The starting design is a 90-residue minibinder directed at 2-amino-4-hydroxy-6-hydroxymethyldihydropteridine pyrophosphokinase from Hallella.

Target sequence: MKESHSVILCLGSNADQEANIQQAQQLLRNEYASIDFTPSIWTEPVGVVSPPYLNCLATMSIKDSFSCLHDKTKAIERLMHSSREERKDNIVRIDIDILSFDHKHYHEDDWNRDYVKQLIEVLPAPLHLI

Starting design: MSLEKLEDYSINELLAILKIALRSAMKSSDSKEIQVEFMQNMAENVGEEKLEELIEEAKDESVKEVLKILEKSKNDEFYEDLSELLKENQ

Co-folded model of the target and the binder:
């Protein structure tokens, strides 16, 4: 039997933010029944001029490999992204990043952001195991 | 509204997107009409040759069946055929 992998995702949107976060959450629930989400919080964009972001984290235990998970997150982003013109204007309908897979950290700069630290503290599972 | 050029995605990327859209349509009546419209628009925009390649390369039988329906579709006939397929997979 494949062993389960512990995962943390970060979801972000700066356009139609509540609707896009809810849609991404539903698409992820369709793929992974074990997923749980933090509350969403509003954050300021970093390094660019754009509308504010709405962010949440997700935690789950899954049997998919890292590459399978990565492909699914990219497929969801592509399904939800409708235009290259929007990306040129710093409009992001949805970003889904793998922050942690089996306790290995990715996107280390994101781990240093205050909102990630805040949301980590409210994840449903004990954080010392991440 | 400007649509993404679907010809820029690889076969494998398109198949992954289709699998997500199909599963969403199967699990939510609220999503079904939107995802069916997406899949129909995708099939029209990629053209018949790429659609045939998608059918050949699809490993998931449900995705392959949907692609075959899309290849043969008239709007009303496609919707009825796809609705029947989605009921069988509930």

All structures and binding outcomes described here are computational estimates, and none has been measured.

The binder sits on a helical patch of the target, mainly through helix 1. Its Ile17, Ile20 and Ala21, with Phe38 from helix 2, gather around target Leu79. On one flank, binder Tyr9 and Glu13 engage target Arg78; on the other, binder Arg23 and Lys27 meet the target's Asn30–Glu31 segment. Each variant is made from the best design so far, called the template.

## Variant 1

Against the template, E4K with E13L is predicted to lose on binding. Binder Glu13 forms a salt bridge with target Arg78, whereas loop residue Glu4 has no stable partner. The variant cannot be placed reliably, plausibly because leucine offers no charge to pair with the arginine.

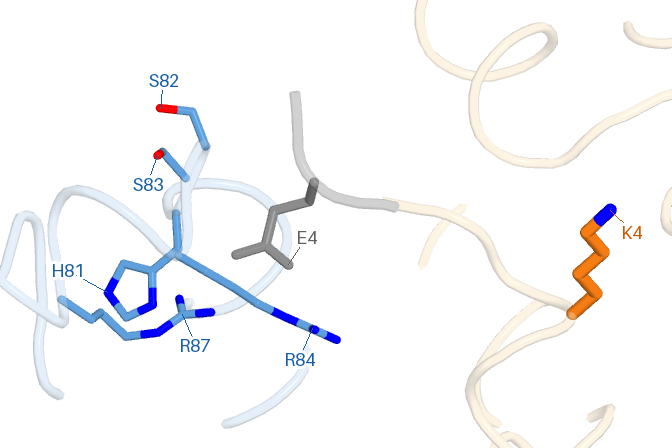
E4K overlaid on the template pose near target His81, Ser83 and Arg84, with the old side chain in gray, the new in orange and target residues in blue. In every panel, a dashed line is a polar contact in that particular model; the discussion ignores those that don't recur across predictions.

## Variant 2

As a result of R23M and F38Y, predicted affinity falls, and no dependable binding mode emerges. Methionine cannot keep the salt bridge from binder Arg23 to target Glu31, and tyrosine adds a polar hydroxyl to a ring that rests on target Leu79. Either could be responsible.

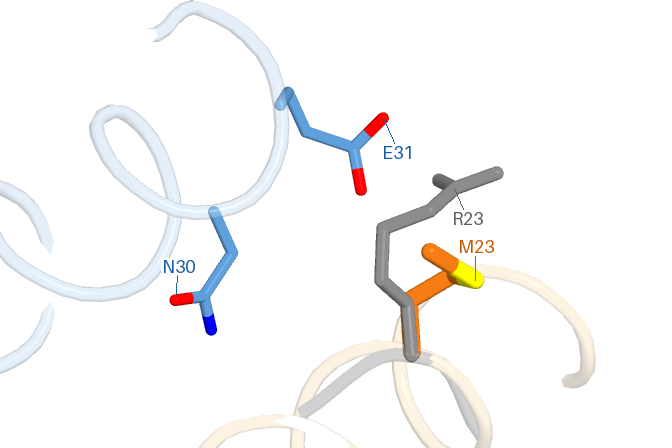
R23M overlaid on the template pose, with target Asn30 and Glu31.

## Variant 3

With Y9W and E13Y, the binder is expected to hold the target less tightly. Both original residues lie against target Arg78. The new arrangement is unresolved, but two larger rings may crowd the arginine while depriving it of an acidic partner.

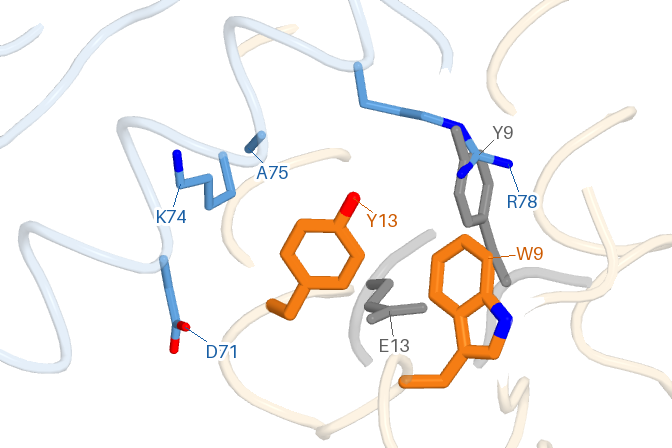
Y9W and E13Y with target Asp71, Lys74, Ala75 and Arg78.

## Variant 4

Our model estimates that D8R with R23E diminishes binding, leaving the binder's position uncertain. Its loop residue Asp8 makes no lasting contact, so the likelier cause is the reversal at position 23, which would turn attraction to target Glu31 into repulsion.

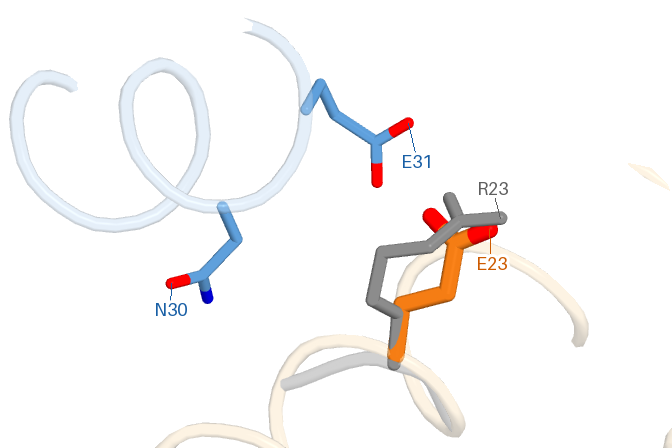
R23E overlaid on the template pose, with target Asn30 and Glu31.

## Variant 5

Against the template, E4Y with K27Q loses on computed binding. Binder Lys27 leans on target Asn30 and hydrogen-bonds to its backbone, while Glu4 is not steadily engaged. The shorter, neutral glutamine may serve that backbone less well, although the variant's contacts cannot be assigned.

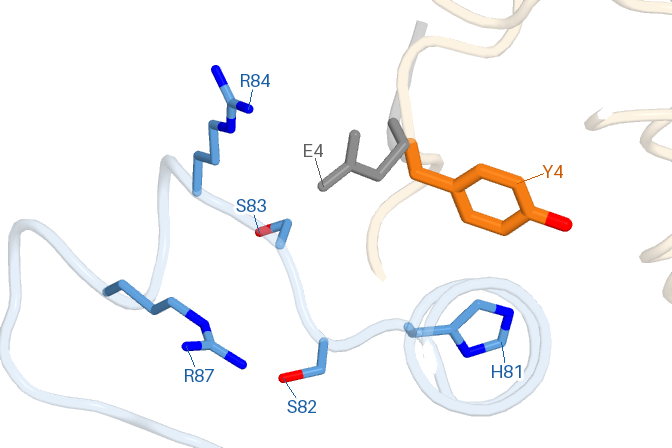
E4Y near target His81, Ser83 and Arg84.

## Variant 6

As a result of Y9Q and E13D, modelled affinity declines and the complex is poorly defined. Glutamine removes the aromatic surface that meets target Arg78. Aspartate keeps the negative charge but is one methylene shorter, so charge alone seems insufficient to maintain this flank.

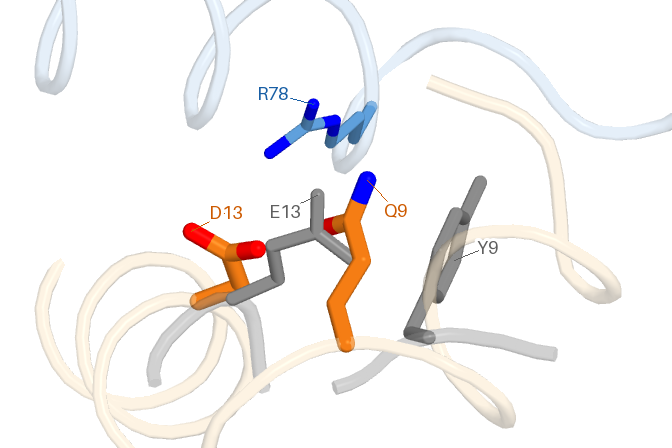
Y9Q and E13D overlaid on the template pose, with target Arg78.

## Variant 7

With E4K, E13T and Q35E, the binder is predicted to bind less tightly. In the template, Glu4 has no regular partner and Gln35 only grazes target Gln23 and Leu79. No trustworthy placement results, and removal of the Glu13 salt bridge to target Arg78 is again the simplest explanation.

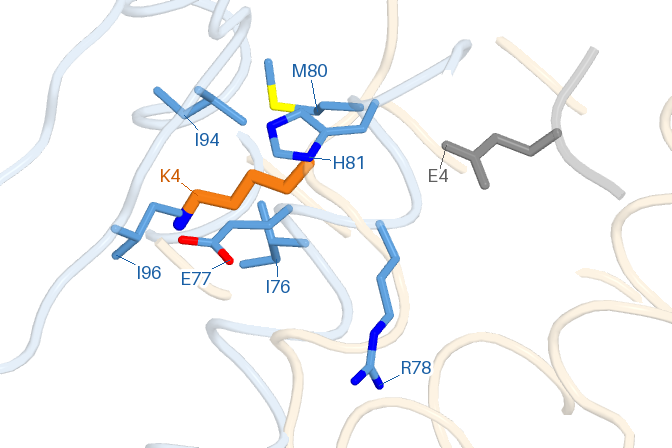
E4K overlaid on the template pose, near target Glu77, Arg78 and His81.

## Variant 8

Our model estimates that E4V, I17Q and I20L together weaken binding. Binder Ile17 lies against target Ala75, Arg78 and Leu79, and Ile20 against target Glu31 and Leu79. The variant finds no clear orientation, perhaps because a polar amide is costly to bury here, though leucine's different shape may also matter.

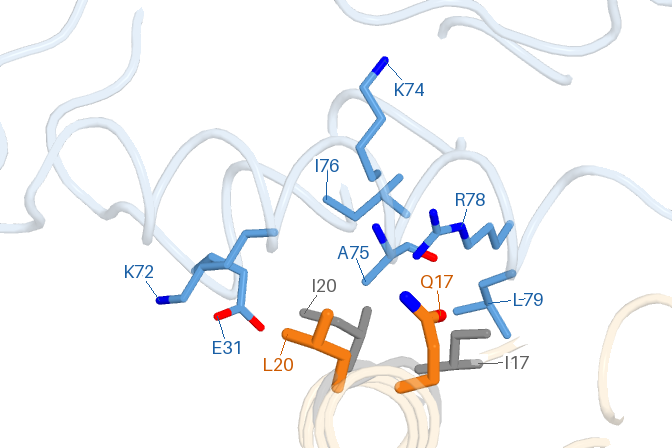
I17Q and I20L overlaid on the template pose, with target Glu31, Ala75, Arg78 and Leu79.

## Variant 9

Against the template, D8W with I17V is expected to lose on binding. The new contacts are indeterminate. Because binder Asp8 has no consistent partner, suspicion falls on Val17, which remains hydrophobic but would fill less of the space beside target Ala75, Arg78 and Leu79.

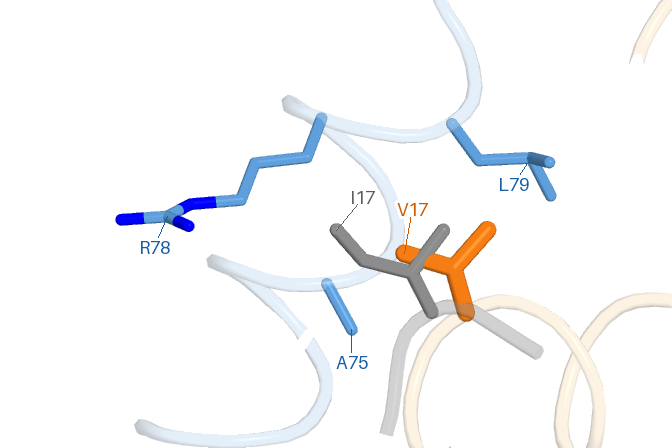
I17V with target Ala75, Arg78 and Leu79.

## Variant 10

As a result of E4L, I17V and A21S, computed affinity drops, with no convincing bound arrangement. Besides shortening binder residue 17, this variant puts a hydroxyl where Ala21 meets target Leu79. Both changes could erode the nonpolar centre of the interface.

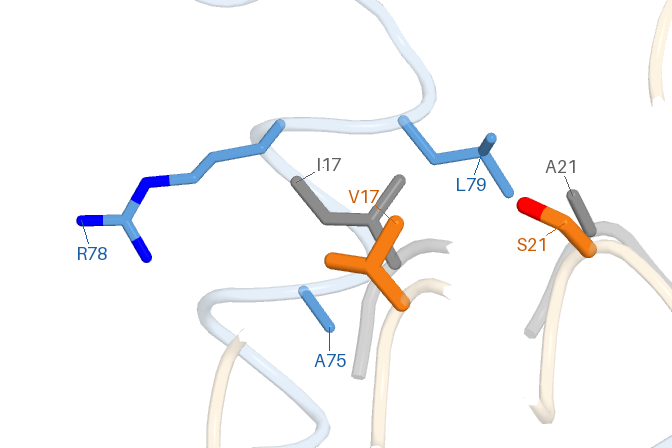
I17V and A21S with target Ala75, Arg78 and Leu79.

## Variant 11

With M1N, I17M and S24A, the binder is predicted to bind far more tightly. Met17 retains isoleucine's partners, target Ala75, Arg78 and Leu79. Binder residue 24 still only brushes target Leu27 and Asn30, and residue 1 remains without a stable contact. Elsewhere, binder Ile20 gains target Lys72 and binder Ile34 gains target Gln23, while Arg23 stops packing against target Asn30.

The longer, unbranched methionine may adapt better to the surface and let the helices settle, but its contribution is not isolated. All three substitutions enter the template.

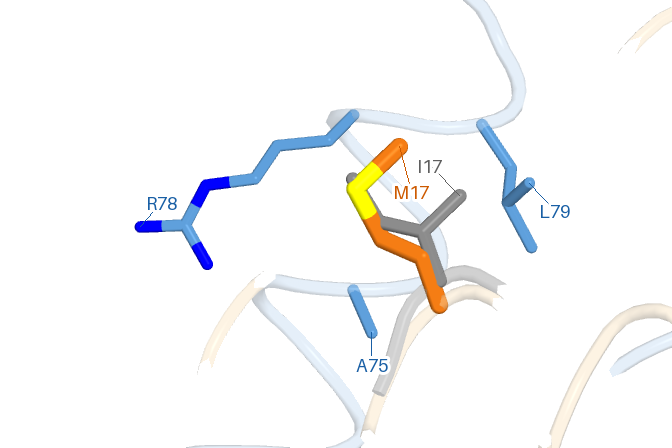
I17M with target Ala75, Arg78 and Leu79.

## Variant 12

Against the new template, the combination of K27D, E37F and F38Y loses heavily on predicted binding and cannot be positioned with confidence. An aspartate side chain cannot donate lysine's hydrogen bond to the backbone of target Asn30. In helix 2, Phe37 adds bulk where glutamate skims target His81, and Tyr38 brings polarity toward target Leu79. Any of these may contribute.

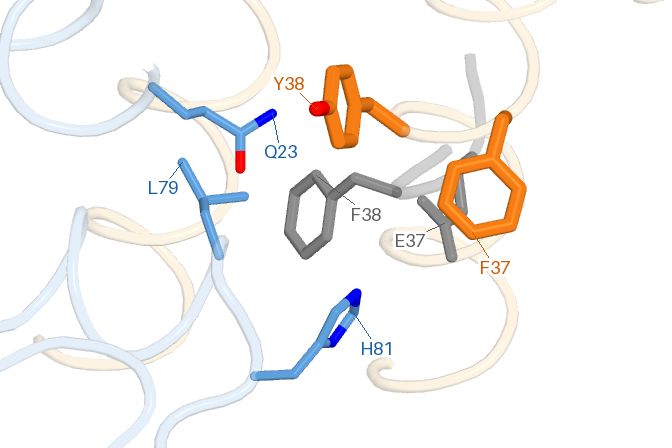
E37F and F38Y overlaid on the template pose, with target Gln23, Leu79 and His81.

## Variant 13

As a result of A16L and R23K, modelled affinity is neither clearly gained nor lost. Where binder Ala16 scarcely reaches target Ala75, leucine lies against target Asp71, Lys72 and Ala75. Binder Lys23 keeps the salt bridge to target Glu31, adds contact with Asn30 and avoids arginine's close approach to the like-charged target Lys72. These apparently favorable contacts do not explain the tie, and neither substitution is retained.

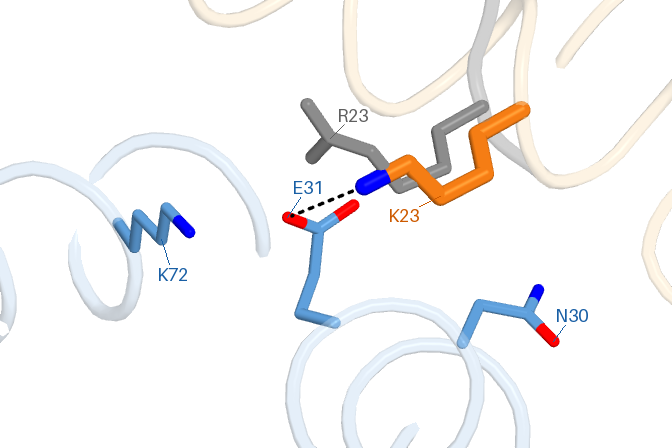
R23K with target Asn30, Glu31 and Lys72.

## Variant 14

With A21G and F38Y, the binder is expected to bind much less tightly. Both original side chains touch target Leu79, and the variant has no well-defined pose. Glycine removes the contacting methyl group and tends to destabilize helices, which may compound the cost of a hydroxyl at position 38.

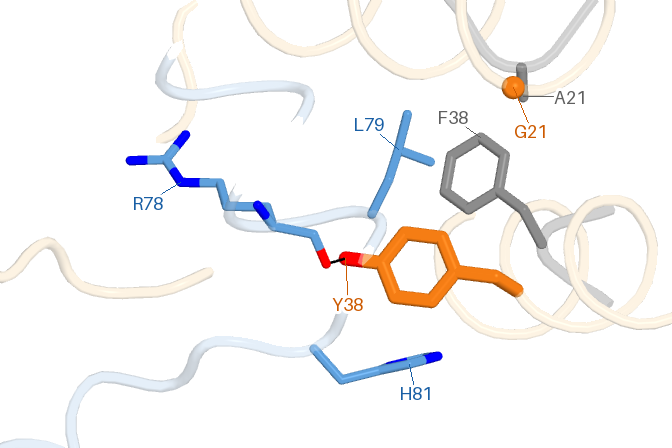
A21G and F38Y with target Arg78, Leu79 and His81.

## Variant 15

Our model estimates that Y9F with A21T diminishes binding. Binder Phe9 still rests on target Arg78, but Thr21 makes only glancing contact with target Leu79. Binder Glu13 also stops packing against target Arg78, while Glu4 picks up target Ser83. The branched, polar threonine may fit poorly in alanine's place, although loss of the Tyr9 hydroxyl could also count.

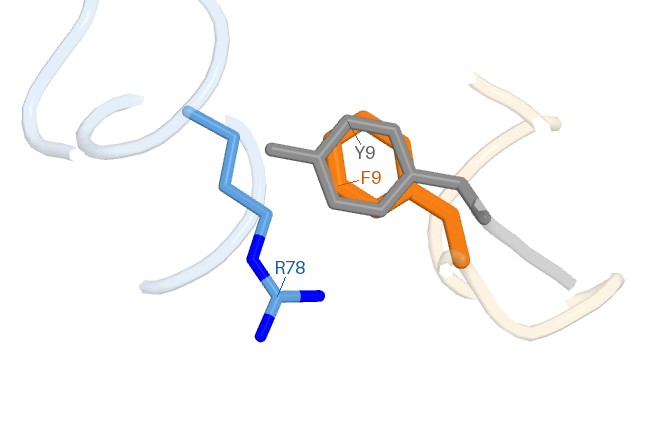
Y9F with target Arg78.

## Variant 16

Against the template, A16T with I20V is predicted to win on binding. Thr16 extends alanine's marginal contact into packing with target Asp71, Lys72 and Ala75. Val20 keeps target Leu79 but withdraws from Glu31 and Lys72. Hydrogen bonds also appear from binder Asn1 to target His81 and from binder Asn12 to target Asp71.

Leu16 reaches the same residues in variant 13 without a net gain, so threonine's smaller size, its polarity or the accompanying valine may make the difference. Both substitutions are carried forward.

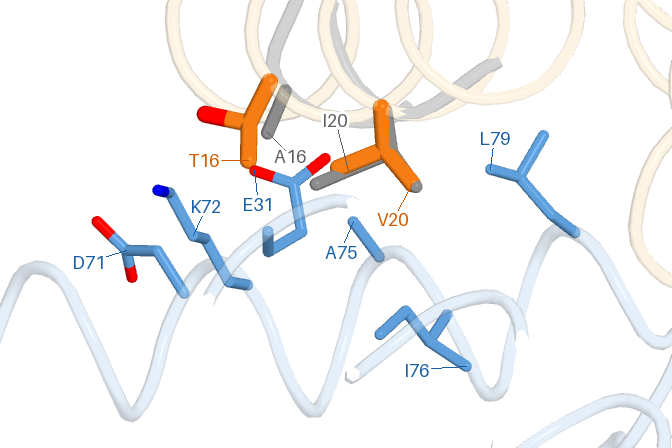
A16T and I20V with target Glu31, Asp71, Lys72, Ala75 and Leu79.

## Variant 17

As a result of S31G and G47S, computed affinity rises. Neither binder position 31, in helix 2, nor 47, in a loop, touches the target steadily before or after. The binder loses the Asn1 hydrogen bond to target His81, along with packing of Glu13 on target Arg78 and of Thr16 on target Ala75. The contacts do not account for the gain. Both substitutions join the template.

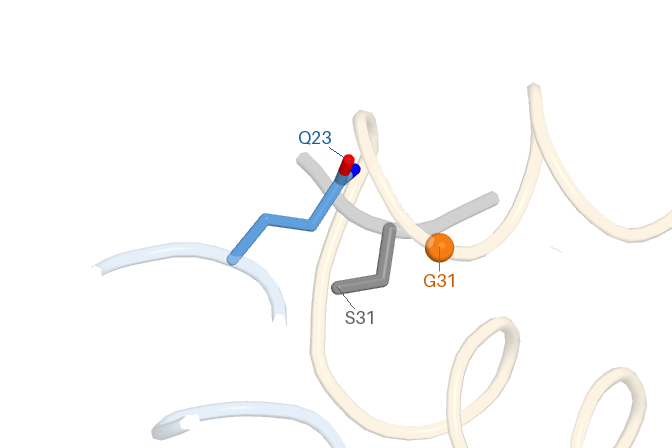
S31G with target Gln23.

## Variant 18

With D30Q and E44K, the binder is predicted to bind about as tightly as before. Both helix 2 positions lack persistent target contacts in either form, which may be why their charges matter little. Binder Ser2 gains contact with target Arg78, but the template stays unchanged.

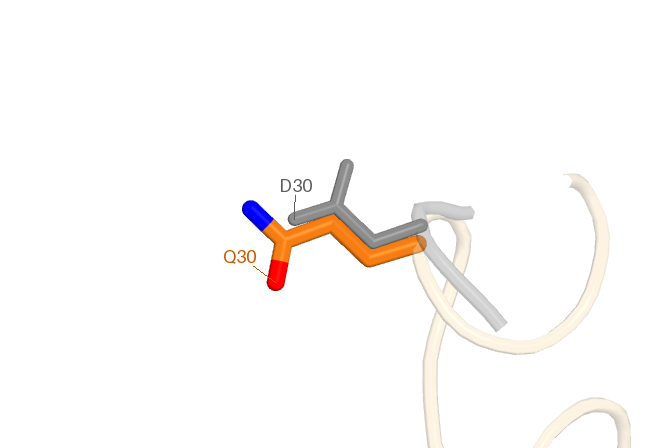
D30Q, with no target residue near enough to be drawn.

## Variant 19

Our model estimates that N1S, E13R and A21D together sharply diminish binding, and no reliable complex is obtained. In the template, Asn1 and Ala21 lightly touch target His81 and Leu79, respectively. Arg13 would replace the salt bridge to target Arg78 with repulsion, and Asp21 would set a charge beside the leucine; both are plausible causes.

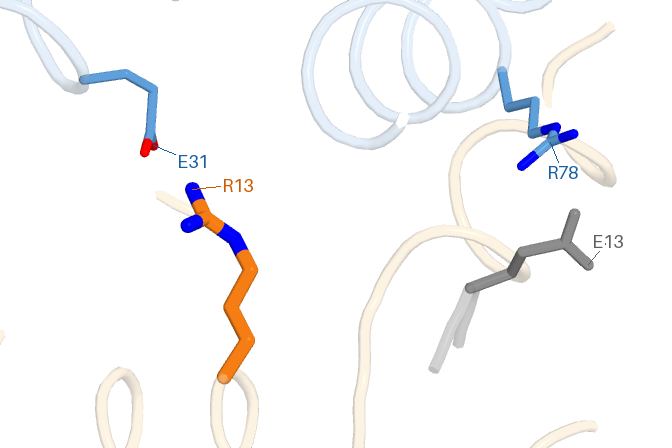
E13R overlaid on the template pose, with target Glu31 and Arg78.

## Final design and target preferences

The best design is variant 17, which carries M1N, A16T, I17M, I20V, S24A, S31G and G47S. It is predicted to bind far better than the starting design, and its interface is modelled with confidence.

Final design: NSLEKLEDYSINELLTMLKVALRAAMKSSDGKEIQVEFMQNMAENVSEEKLEELIEEAKDESVKEVLKILEKSKNDEFYEDLSELLKENQ

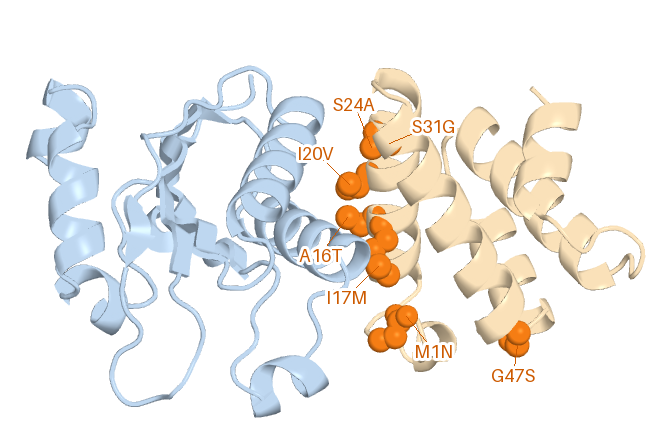
The final complex, with the target in pale blue, the binder in pale orange and side chains that differ from the start as orange spheres.

The predictions favor a hydrophobic collar around target Leu79, formed by binder Met17, Val20, Ile34 and Phe38. They favor a long, flexible nonpolar side chain at 17, compact residues at 16 and 20, and alanine at 21. Complementary charges flank this centre: binder Glu13, supported by Tyr9, pairs with target Arg78, and arginine or possibly lysine at 23 pairs with target Glu31. At the rim, binder Asn12 and Thr16 meet target Asp71, binder Lys27 meets target Asn30, and binder Leu3 and Glu37 meet target His81.

Because every variant combines substitutions, these preferences for single positions are inferences. The predictions argue against replacing Glu13 or Lys27, removing the positive charge at 23, placing valine or glutamine at 17, putting glycine or a polar residue at 21, and adding a hydroxyl to Phe38.